Client: The target is a DUF6894 family protein from an unclassified Devosia.

Target sequence: MPRFFFDIHDSDGLFRDDAGLELENMDVAVGMARRTLSDMVRDAFRDSQTTELSVQIRDGSQGPVVLTVKLETRDEAEDQSR

Starting antibody Fv: VH: QVQLQQPGAEVVKPGASVRLSCKASGYIFSMLYINWVKQRPGQGLEWIGNILPSYGFVNHNEKFKSKATLTADTSSSTAYMQLSSLTSDDSAVYYCARSEFYRPYFAYWGQGTTLTVSS VL: DVQMTQSPASLSVSVGETVTITCRASENIYNKLAWYQQKQGKSPQLLVYAASKLYAGVPSRFSGSGSGTQYSLKINSLQSEDFGSYYCQHYLSYPFTFGSGTKLEIK

Co-folded model of the target and the binder:
Amino acid sequence: MPRFFFDIHDSDGLFRDDAGLELENMDVAVGMARRTLSDMVRDAFRDSQTTELSVQIRDGSQGPVVLTVKLETRDEAEDQSR
Amino acid sequence: QVQLQQPGAEVVKPGASVRLSCKASGYIFSMLYINWVKQRPGQGLEWIGNILPSYGFVNHNEKFKSKATLTADTSSSTAYMQLSSLTSDDSAVYYCARSEFYRPYFAYWGQGTTLTVSS
Amino acid sequence: DVQMTQSPASLSVSVGETVTITCRASENIYNKLAWYQQKQGKSPQLLVYAASKLYAGVPSRFSGSGSGTQYSLKINSLQSEDFGSYYCQHYLSYPFTFGSGTKLEIK
Repeated sequence: MPRFFFDIHDSDGLFRDDAGLELENMDVAVGMARRTLSDMVRDAFRDSQTTELSVQIRDGSQGPVVLTVKLETRDEAEDQSR
Repeated sequence: QVQLQQPGAEVVKPGASVRLSCKASGYIFSMLYINWVKQRPGQGLEWIGNILPSYGFVNHNEKFKSKATLTADTSSSTAYMQLSSLTSDDSAVYYCARSEFYRPYFAYWGQGTTLTVSS
Repeated sequence: DVQMTQSPASLSVSVGETVTITCRASENIYNKLAWYQQKQGKSPQLLVYAASKLYAGVPSRFSGSGSGTQYSLKINSLQSEDFGSYYCQHYLSYPFTFGSGTKLEIK
């Protein structure tokens, strides 16, 4: 089975995955990354000023796949008054 | 709030096997590991291994690979560690501890099971 | 495997003193380090994660620092409830390993 590595970017910074997991294919890895991002978003909304969260999947052959969520608060009234 | 429930004590004979349990209360299992940690009396902590119950993935410390078998039952939110061919060296407190898939530090610990291997 | 060398093995100190416990990793662990407190007869409790981030509810007299291979836990103005054992732990890669522990005894 191919081995996939899940690198994390959140409010604590960048975490490189040196262990990895043996998974059947990239679709399984993407599913795991989506579930992981859901947990990360829940935590970011409660406790953090985090503006961006990502999971990068590496396997050495298919090139990296990156899933990203941006968290933004905008005050459009202030921007327009300029 | 997450809690991990473990039986307080187990007494078993040398040569036998025992299955220790760790029941997670609260929400349905997410992307989390259940870790097992050994502590002999007056000694430090040793990581035995972990399981990701949602996918059934197991990682072992090589030292414990033949001693410990890790399983989980997601319908009951319970993780198990079976210890085989017990000797007096297996007498210890065994903790389970929860970590997130993306943050592998141990924020939640069970109260531990004291295993005594005695004839 | 990453090995954690923790010192000192024990300390005997008075309430109000400042204590520093150190851990050295056998290789760079990129701040993937946690500190735990274990009181007599209790399970460990997380104090610090990511080398320097205080876990929720931990008193501010605790602080973690370091990078690379060298890390420290500092306890300012020691309180009587701080006695017990302290362990560092890396979580860079499997197997996770703990320092040998520091027993903190209050005079």

Consultant: Every structure, gain, loss and tie described here is computed rather than measured.

Client: I number each chain sequentially, marking the binder's heavy and light chains H: and L: and leaving target residues unprefixed. H:S30 grazes D39, H:F101 rests against F6, L21, M32 and T36, and H:Y102 contacts I8, T36 and M40 while hydrogen-bonding to D43. What would you expect H:S30G/H:F101Y/H:Y102K to do to binding?

Consultant: Probably weaken it greatly. No reliable bound structure emerges. Adding a hydroxyl and a charge against largely nonpolar surfaces may be costly, but no one substitution can be blamed.

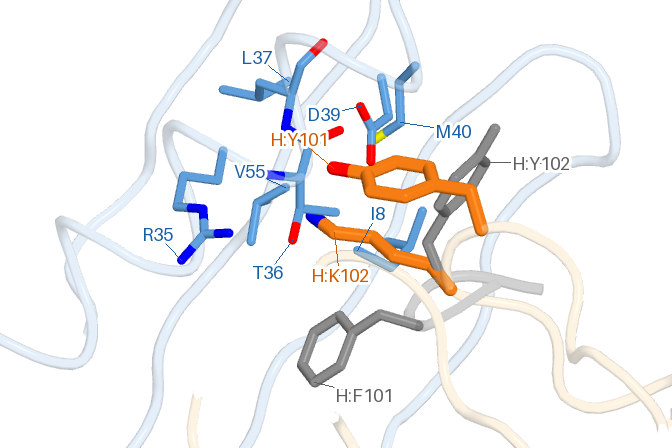
H:F101Y/H:Y102K is laid onto the earlier pose near I8, T36 and M40, with old side chains gray, new ones orange and target residues blue. Dashes in these pictures mark polar contacts in a single prediction; a bond that most other predictions lack is treated as absent in the text.

Client: In CDR-H2, H:S54 brushes R35, and H:Y55 lies against M32 and R35. How does H:S54Y/H:Y55L/H:Y102L fare against the template, our best design so far?

Consultant: It is predicted to fare far worse, with no dependable placement. Leucine at H:102 cannot hydrogen-bond to D43, which may contribute.

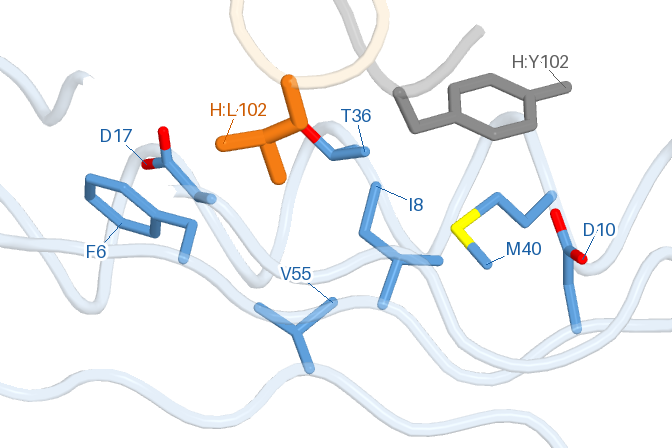
H:Y102L is shown with target residues I8, T36 and M40.

Client: H:M31, like H:Y55, contacts M32 and R35, while H:F57 covers L21, L23 and M32. Will H:M31F/H:Y55E/H:F57A let the binder engage more strongly?

Consultant: No, less strongly, by prediction. The binder shifts, leaving H:F31 on R35, H:E55 on L23 and H:A57 scarcely reaching L21. All three lose M32, and new contacts elsewhere apparently fail to replace that hydrophobic cover.

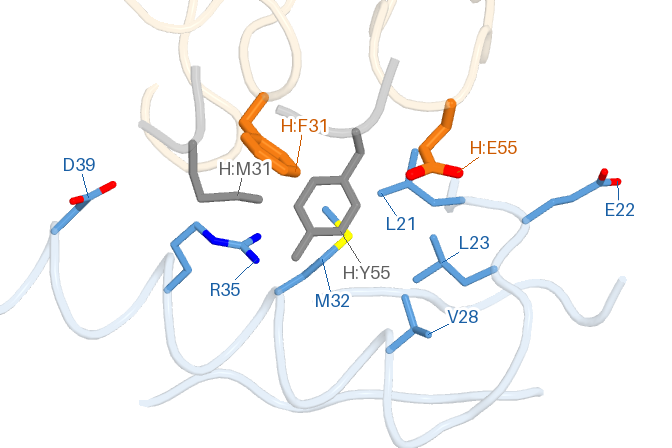
H:M31F/H:Y55E is shown with target residues L23, M32 and R35.

Client: H:Y27 has no stable contact, L:K32 skims F15 and R16, and L:L92 skims D18. What should H:Y27F/L:K32Y/L:L92K do to binding?

Consultant: The prediction is a large gain, so this becomes the template. L:Y32 settles against F15 and R16 and hydrogen-bonds to the R16 backbone. H:F27 stays out of contact, and L:K92 only grazes D18, though its charge is complementary. Tyrosine's ring and hydroxyl offer a plausible explanation, but its effect is not isolated.

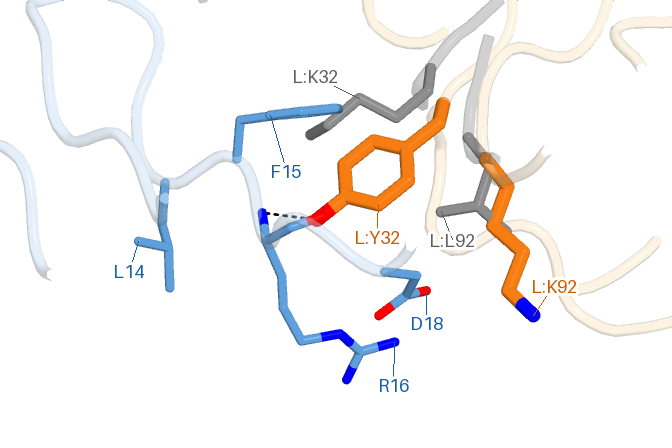
L:K32Y/L:L92K is shown with target residues F15, R16 and D18.

Client: H:Y55 now also hydrogen-bonds to R35, while H:F101 and H:Y102 still flank T36. How does H:Y55L/H:F101N/H:Y102W compare?

Consultant: Far worse in the predictions, without a trustworthy pose. Asparagine probably suits the nonpolar patch around F6 poorly, and tryptophan may be too bulky at H:102.

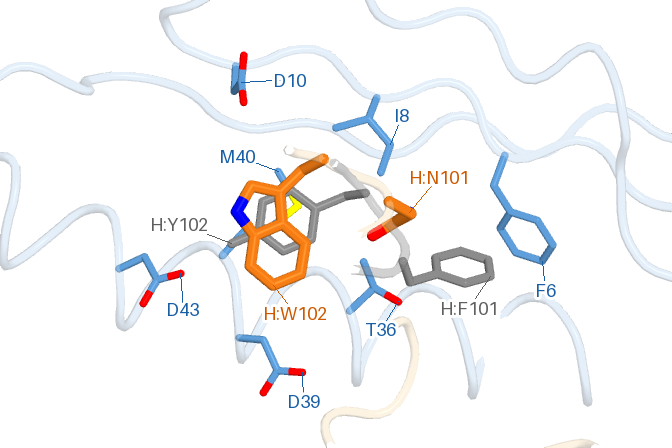
H:F101N/H:Y102W is shown with target residues F6, I8, T36 and M40.

Client: H:S54 lightly touches R35, and H:F57 and H:F101 share L21 and M32. Will H:S54D/H:F57V/H:F101L bind more strongly?

Consultant: No, modelled binding is weaker. H:D54 forms a salt bridge with R35, but H:V57 keeps only L21 and H:L101 only F6. H:R103 also trades its bridges to D10 and D12 for one to D43. The smaller side chains seem to underfill the hydrophobic patch.

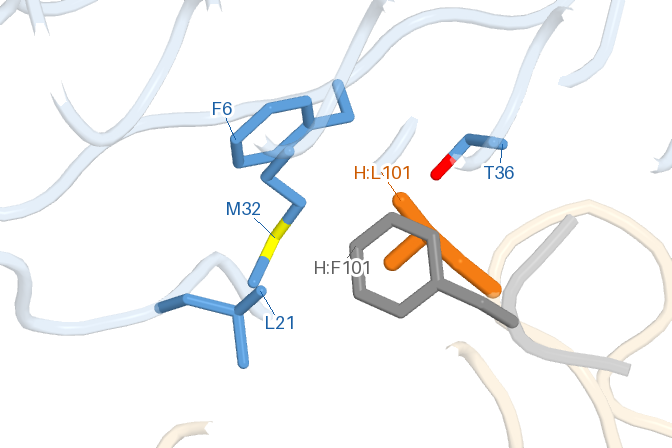
H:F101L is shown with target residues F6, L21, M32 and T36.

Client: What do you expect from H:Y102D alone, replacing the tyrosine that meets I8, T36, M40 and D43?

Consultant: Much weaker predicted binding, with no credible pose, and here one substitution is responsible. Aspartate probably sacrifices the ring's packing while bringing negative charge near D39 and D43.

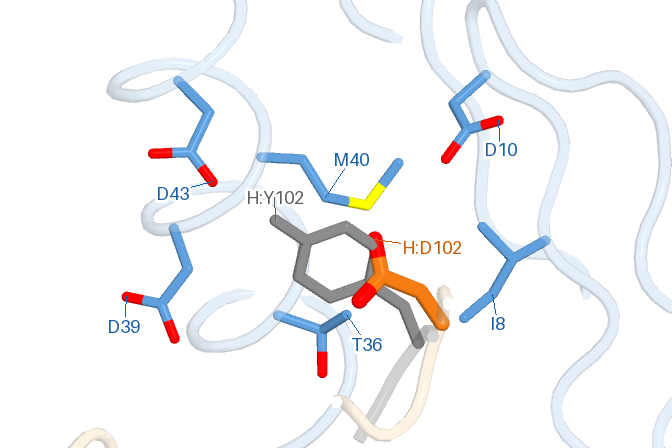
H:Y102D is shown with target residues I8, D39, M40 and D43.

Client: Framework residue L:Y49 touches and hydrogen-bonds to D12, L:Y91 meets F15, and L:Y94 meets A19. How does L:Y49E/L:Y91R/L:Y94F fare?

Consultant: Worse, as computed. L:F94 keeps A19, but L:E49 and L:R91 make no lasting contact, and H:R103 loses its bridges to D10 and D12. That loss may matter, as may placing glutamate near an acidic loop.

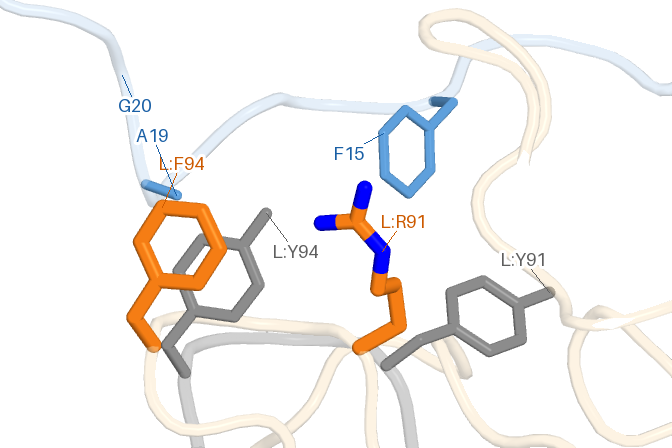
L:Y91R/L:Y94F is shown with target residues F15 and A19.

Client: Will H:S54D/H:Y55T/H:Y102A engage more strongly? It changes two neighbors of R35 and the ring lying on I8, T36 and M40.

Consultant: No, far less strongly in the model, which finds no convincing arrangement. Alanine presumably cannot replace that ring or its bond to D43, though the other substitutions may contribute.

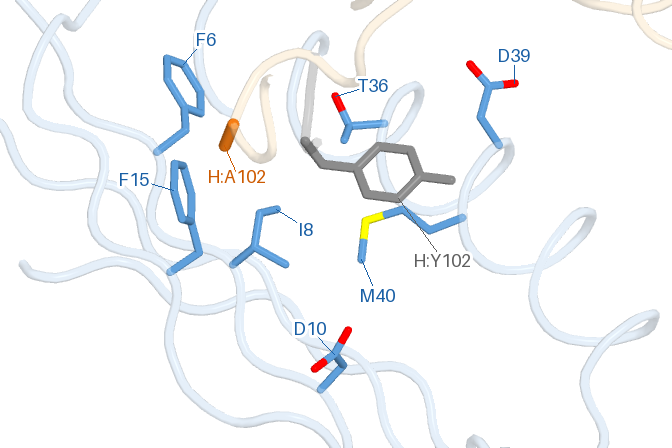
H:Y102A is shown with target residues I8, T36 and M40.

Client: In this template H:S30 hydrogen-bonds to D39, H:Y55 holds M32 and R35, and L:Y30 has no regular partner. What might H:S30D/H:Y55G/L:Y30N do?

Consultant: Probably little: predicted binding is about the same, and the template stays. H:D30 forms a salt bridge with R35, H:G55 and L:N30 make no stable contact, and M32 loses some cover. The bridge may offset the losses, and H:Y55 appears dispensable in this combination.

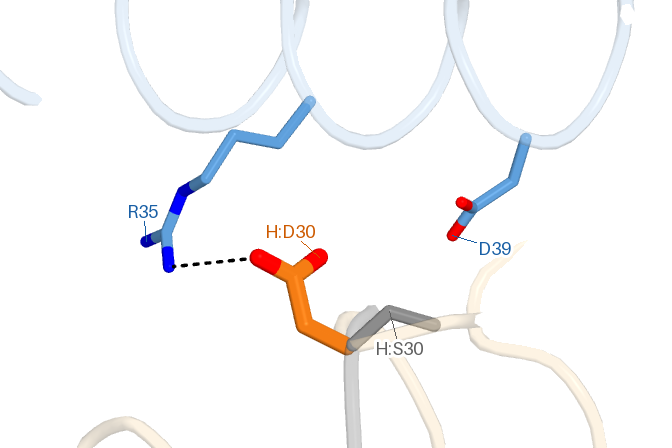
H:S30D is shown with target residues R35 and D39.

Client: Returning to the serine beside R35 and the phenylalanines over L21 and M32, how does H:S54D/H:F57I/H:F101L compare?

Consultant: It is predicted to do worse. H:D54 bridges to R35, but H:I57 reaches only L21 and H:L101 only F6, and H:R103 again swaps D10 and D12 for D43. These branched side chains apparently cannot cover what two flat rings do.

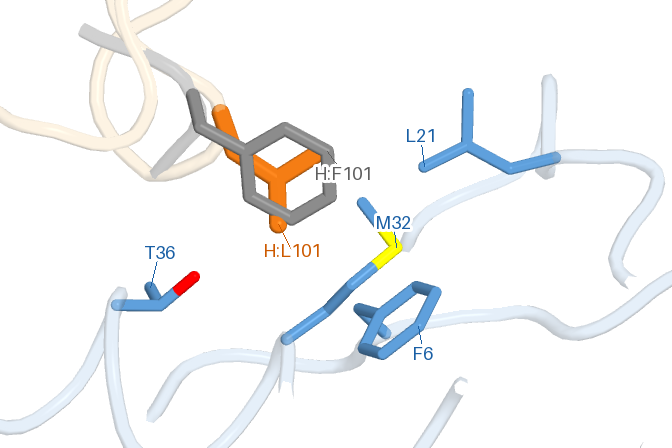
H:F101L is shown in this variant with target residues F6, L21, M32 and T36.

Client: H:F57 spans L21, L23 and M32, H:P104 rests on F15, and L:Y32 holds F15 and R16. Will H:F57L/H:P104W/L:Y32G tighten binding?

Consultant: No, it is expected to loosen it. H:L57 retains only L21, and H:W104 still meets F15, but L:G32 loses contact and L:Y91 leaves F15. Thinner packing at both patches is a likely cause.

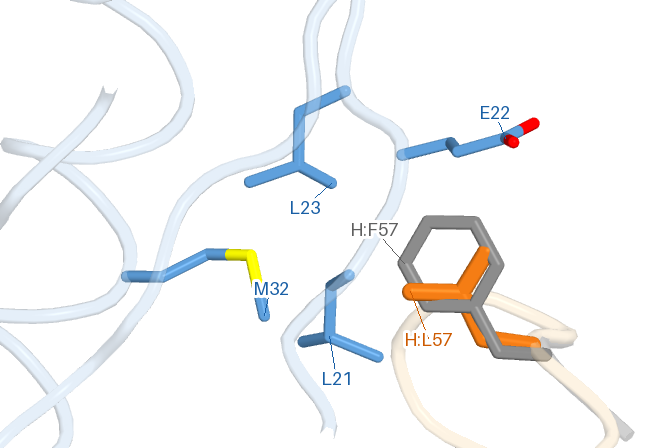
H:F57L is shown with target residues L21, L23 and M32.

Client: What would H:F57M/H:F101W/L:Y32F do? It replaces both rings on L21 and M32, plus the tyrosine bonded to the R16 backbone.

Consultant: It greatly weakens predicted binding. H:M57 touches L21 and E22, while H:W101 gains a hydrogen bond to T36 but loses L21. L:F32, lacking the hydroxyl, keeps only F15, and H:Y102 loses its bond to D43. Hydrophobic character alone seems insufficient without the matching shape and hydrogen bonds.

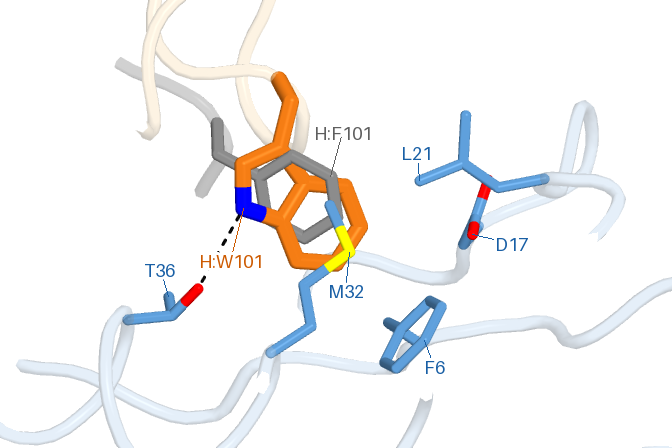
H:F101W is shown with target residues F6, M32 and T36.

Client: H:F29 and L:N31 have no stable contacts, while H:Y102 meets I8, T36, M40 and D43. How does H:F29G/H:Y102H/L:N31D fare?

Consultant: Better, by prediction, and it becomes the template. H:H102 keeps tyrosine's contacts, including the D43 hydrogen bond, and adds D39. H:G29 grazes R35 and D39, and L:D31 stays clear. New salt bridges join H:E100 to R42 and H:R103 to D43, although H:E100 also nears the like-charged D43. A compact ring that donates a hydrogen bond plausibly suits this site, but any of the three substitutions could contribute.

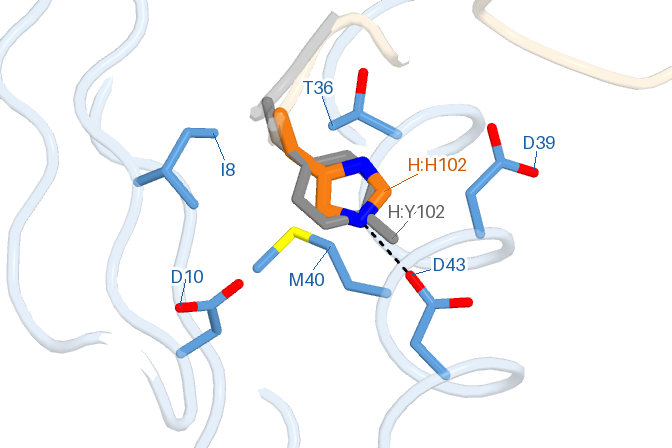
H:Y102H is shown with target residues I8, T36, D39, M40 and D43.

Client: H:G29 and H:S30 skim R35 and D39, the serine also skims R42, and L:Y91 rests on F15. Will H:G29N/H:S30R/L:Y91K engage more strongly?

Consultant: No, about as strongly in the model, so the template stands. H:N29 brushes D39 and R42. H:R30 contacts D39 and bridges to D43, but sits near the positive R42. L:K91 gives up F15, and the two recently gained bridges disappear. Gains and losses may cancel.

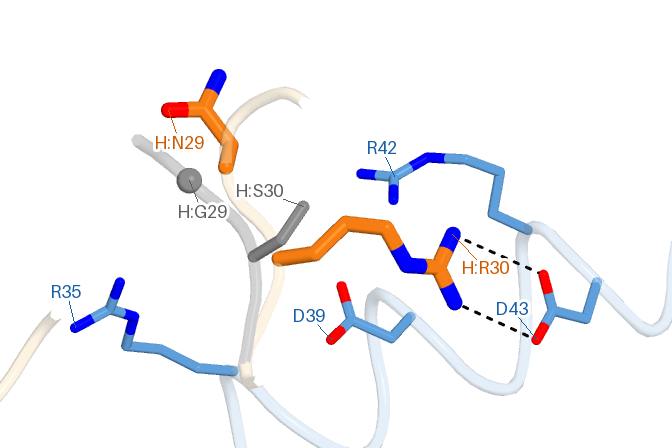
H:G29N/H:S30R is shown with target residues D39, R42 and D43.

Client: H:L52 only just reaches M32. What do you expect of H:L52M?

Consultant: Essentially no change in computed binding, so it is not kept. Methionine's contact with M32 is just as marginal, which probably explains the tie, although H:H102 loses its packing against T36.

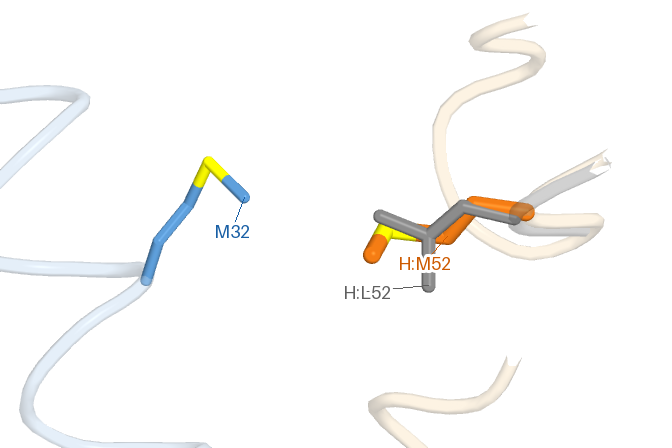
H:L52M is shown with target residue M32.

Client: L:Y49 lies against D12 and hydrogen-bonds to it. How does L:Y49G compare with the template?

Consultant: It is predicted to fare better and is kept. Glycine makes no stable contact, but H:Y105 now hydrogen-bonds to D12 and H:R103 packs against it. Removing the ring may give CDR-H3 room to settle there. That apparently outweighs H:F57 leaving M32, H:R103 leaving D43 and H:E100 approaching the like-charged D39.

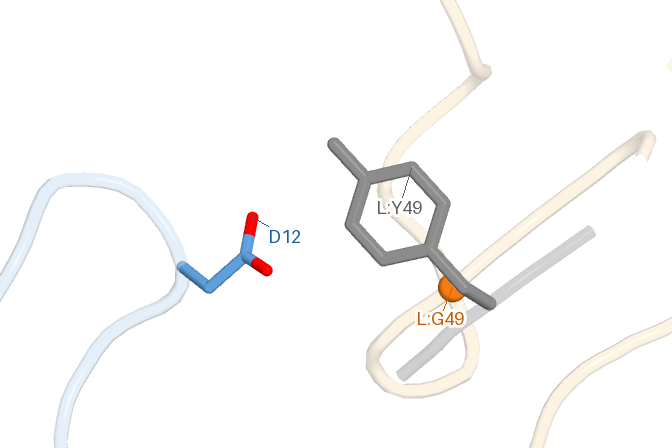
L:Y49G is shown with target residue D12.

Client: Which design is best overall?

Consultant: This last template, predicted to bind far better than the start. It carries H:Y27F/H:F29G/H:Y102H and L:N31D/L:K32Y/L:Y49G/L:L92K.

Final sequence: VH: QVQLQQPGAEVVKPGASVRLSCKASGFIGSMLYINWVKQRPGQGLEWIGNILPSYGFVNHNEKFKSKATLTADTSSSTAYMQLSSLTSDDSAVYYCARSEFHRPYFAYWGQGTTLTVSS VL: DVQMTQSPASLSVSVGETVTITCRASENIYDYLAWYQQKQGKSPQLLVGAASKLYAGVPSRFSGSGSGTQYSLKINSLQSEDFGSYYCQHYKSYPFTFGSGTKLEIK

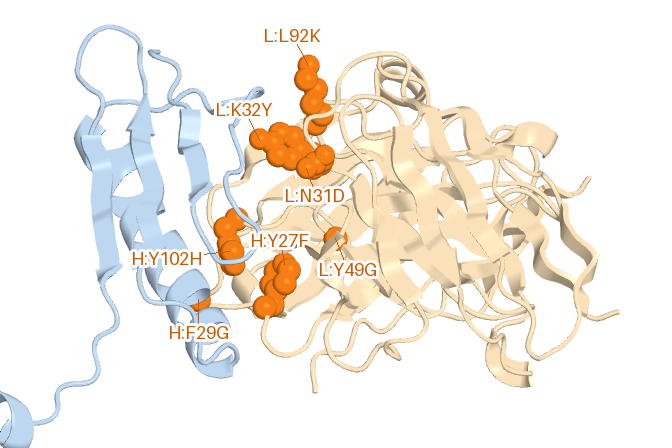
The final complex shows the target in pale blue and the binder in pale orange, with side chains that differ from the start as orange spheres.

Client: What does this target want from a binder?

Consultant: The predictions favor phenylalanines at H:101 and H:57, together covering F6, L21, L23, M32 and T36. At H:102 they favor a modest ring, histidine or tyrosine, that lies on I8, T36 and M40 and hydrogen-bonds to D43.

Along the target's loop, they favor a positive H:R103 pairing with D10 and D12, and glycine at L:49, which seems to let H:Y105 reach D12. L:Y32, L:Y91 and H:P104 gather around F15, with L:Y32 also hydrogen-bonding to the L14 and R16 backbones. In the final model, L:K92 pairs with D18 and H:E100 with R42. There appears to be more freedom at H:30, H:52 and H:55.

The predictions disfavor aspartate at H:102 most directly. Lysine, leucine, alanine or tryptophan there, and replacements of H:F57, H:F101 or L:Y32, also look best avoided, though that evidence comes from combined substitutions. A new salt bridge to R35 is not predicted to make up for shrinking the central rings.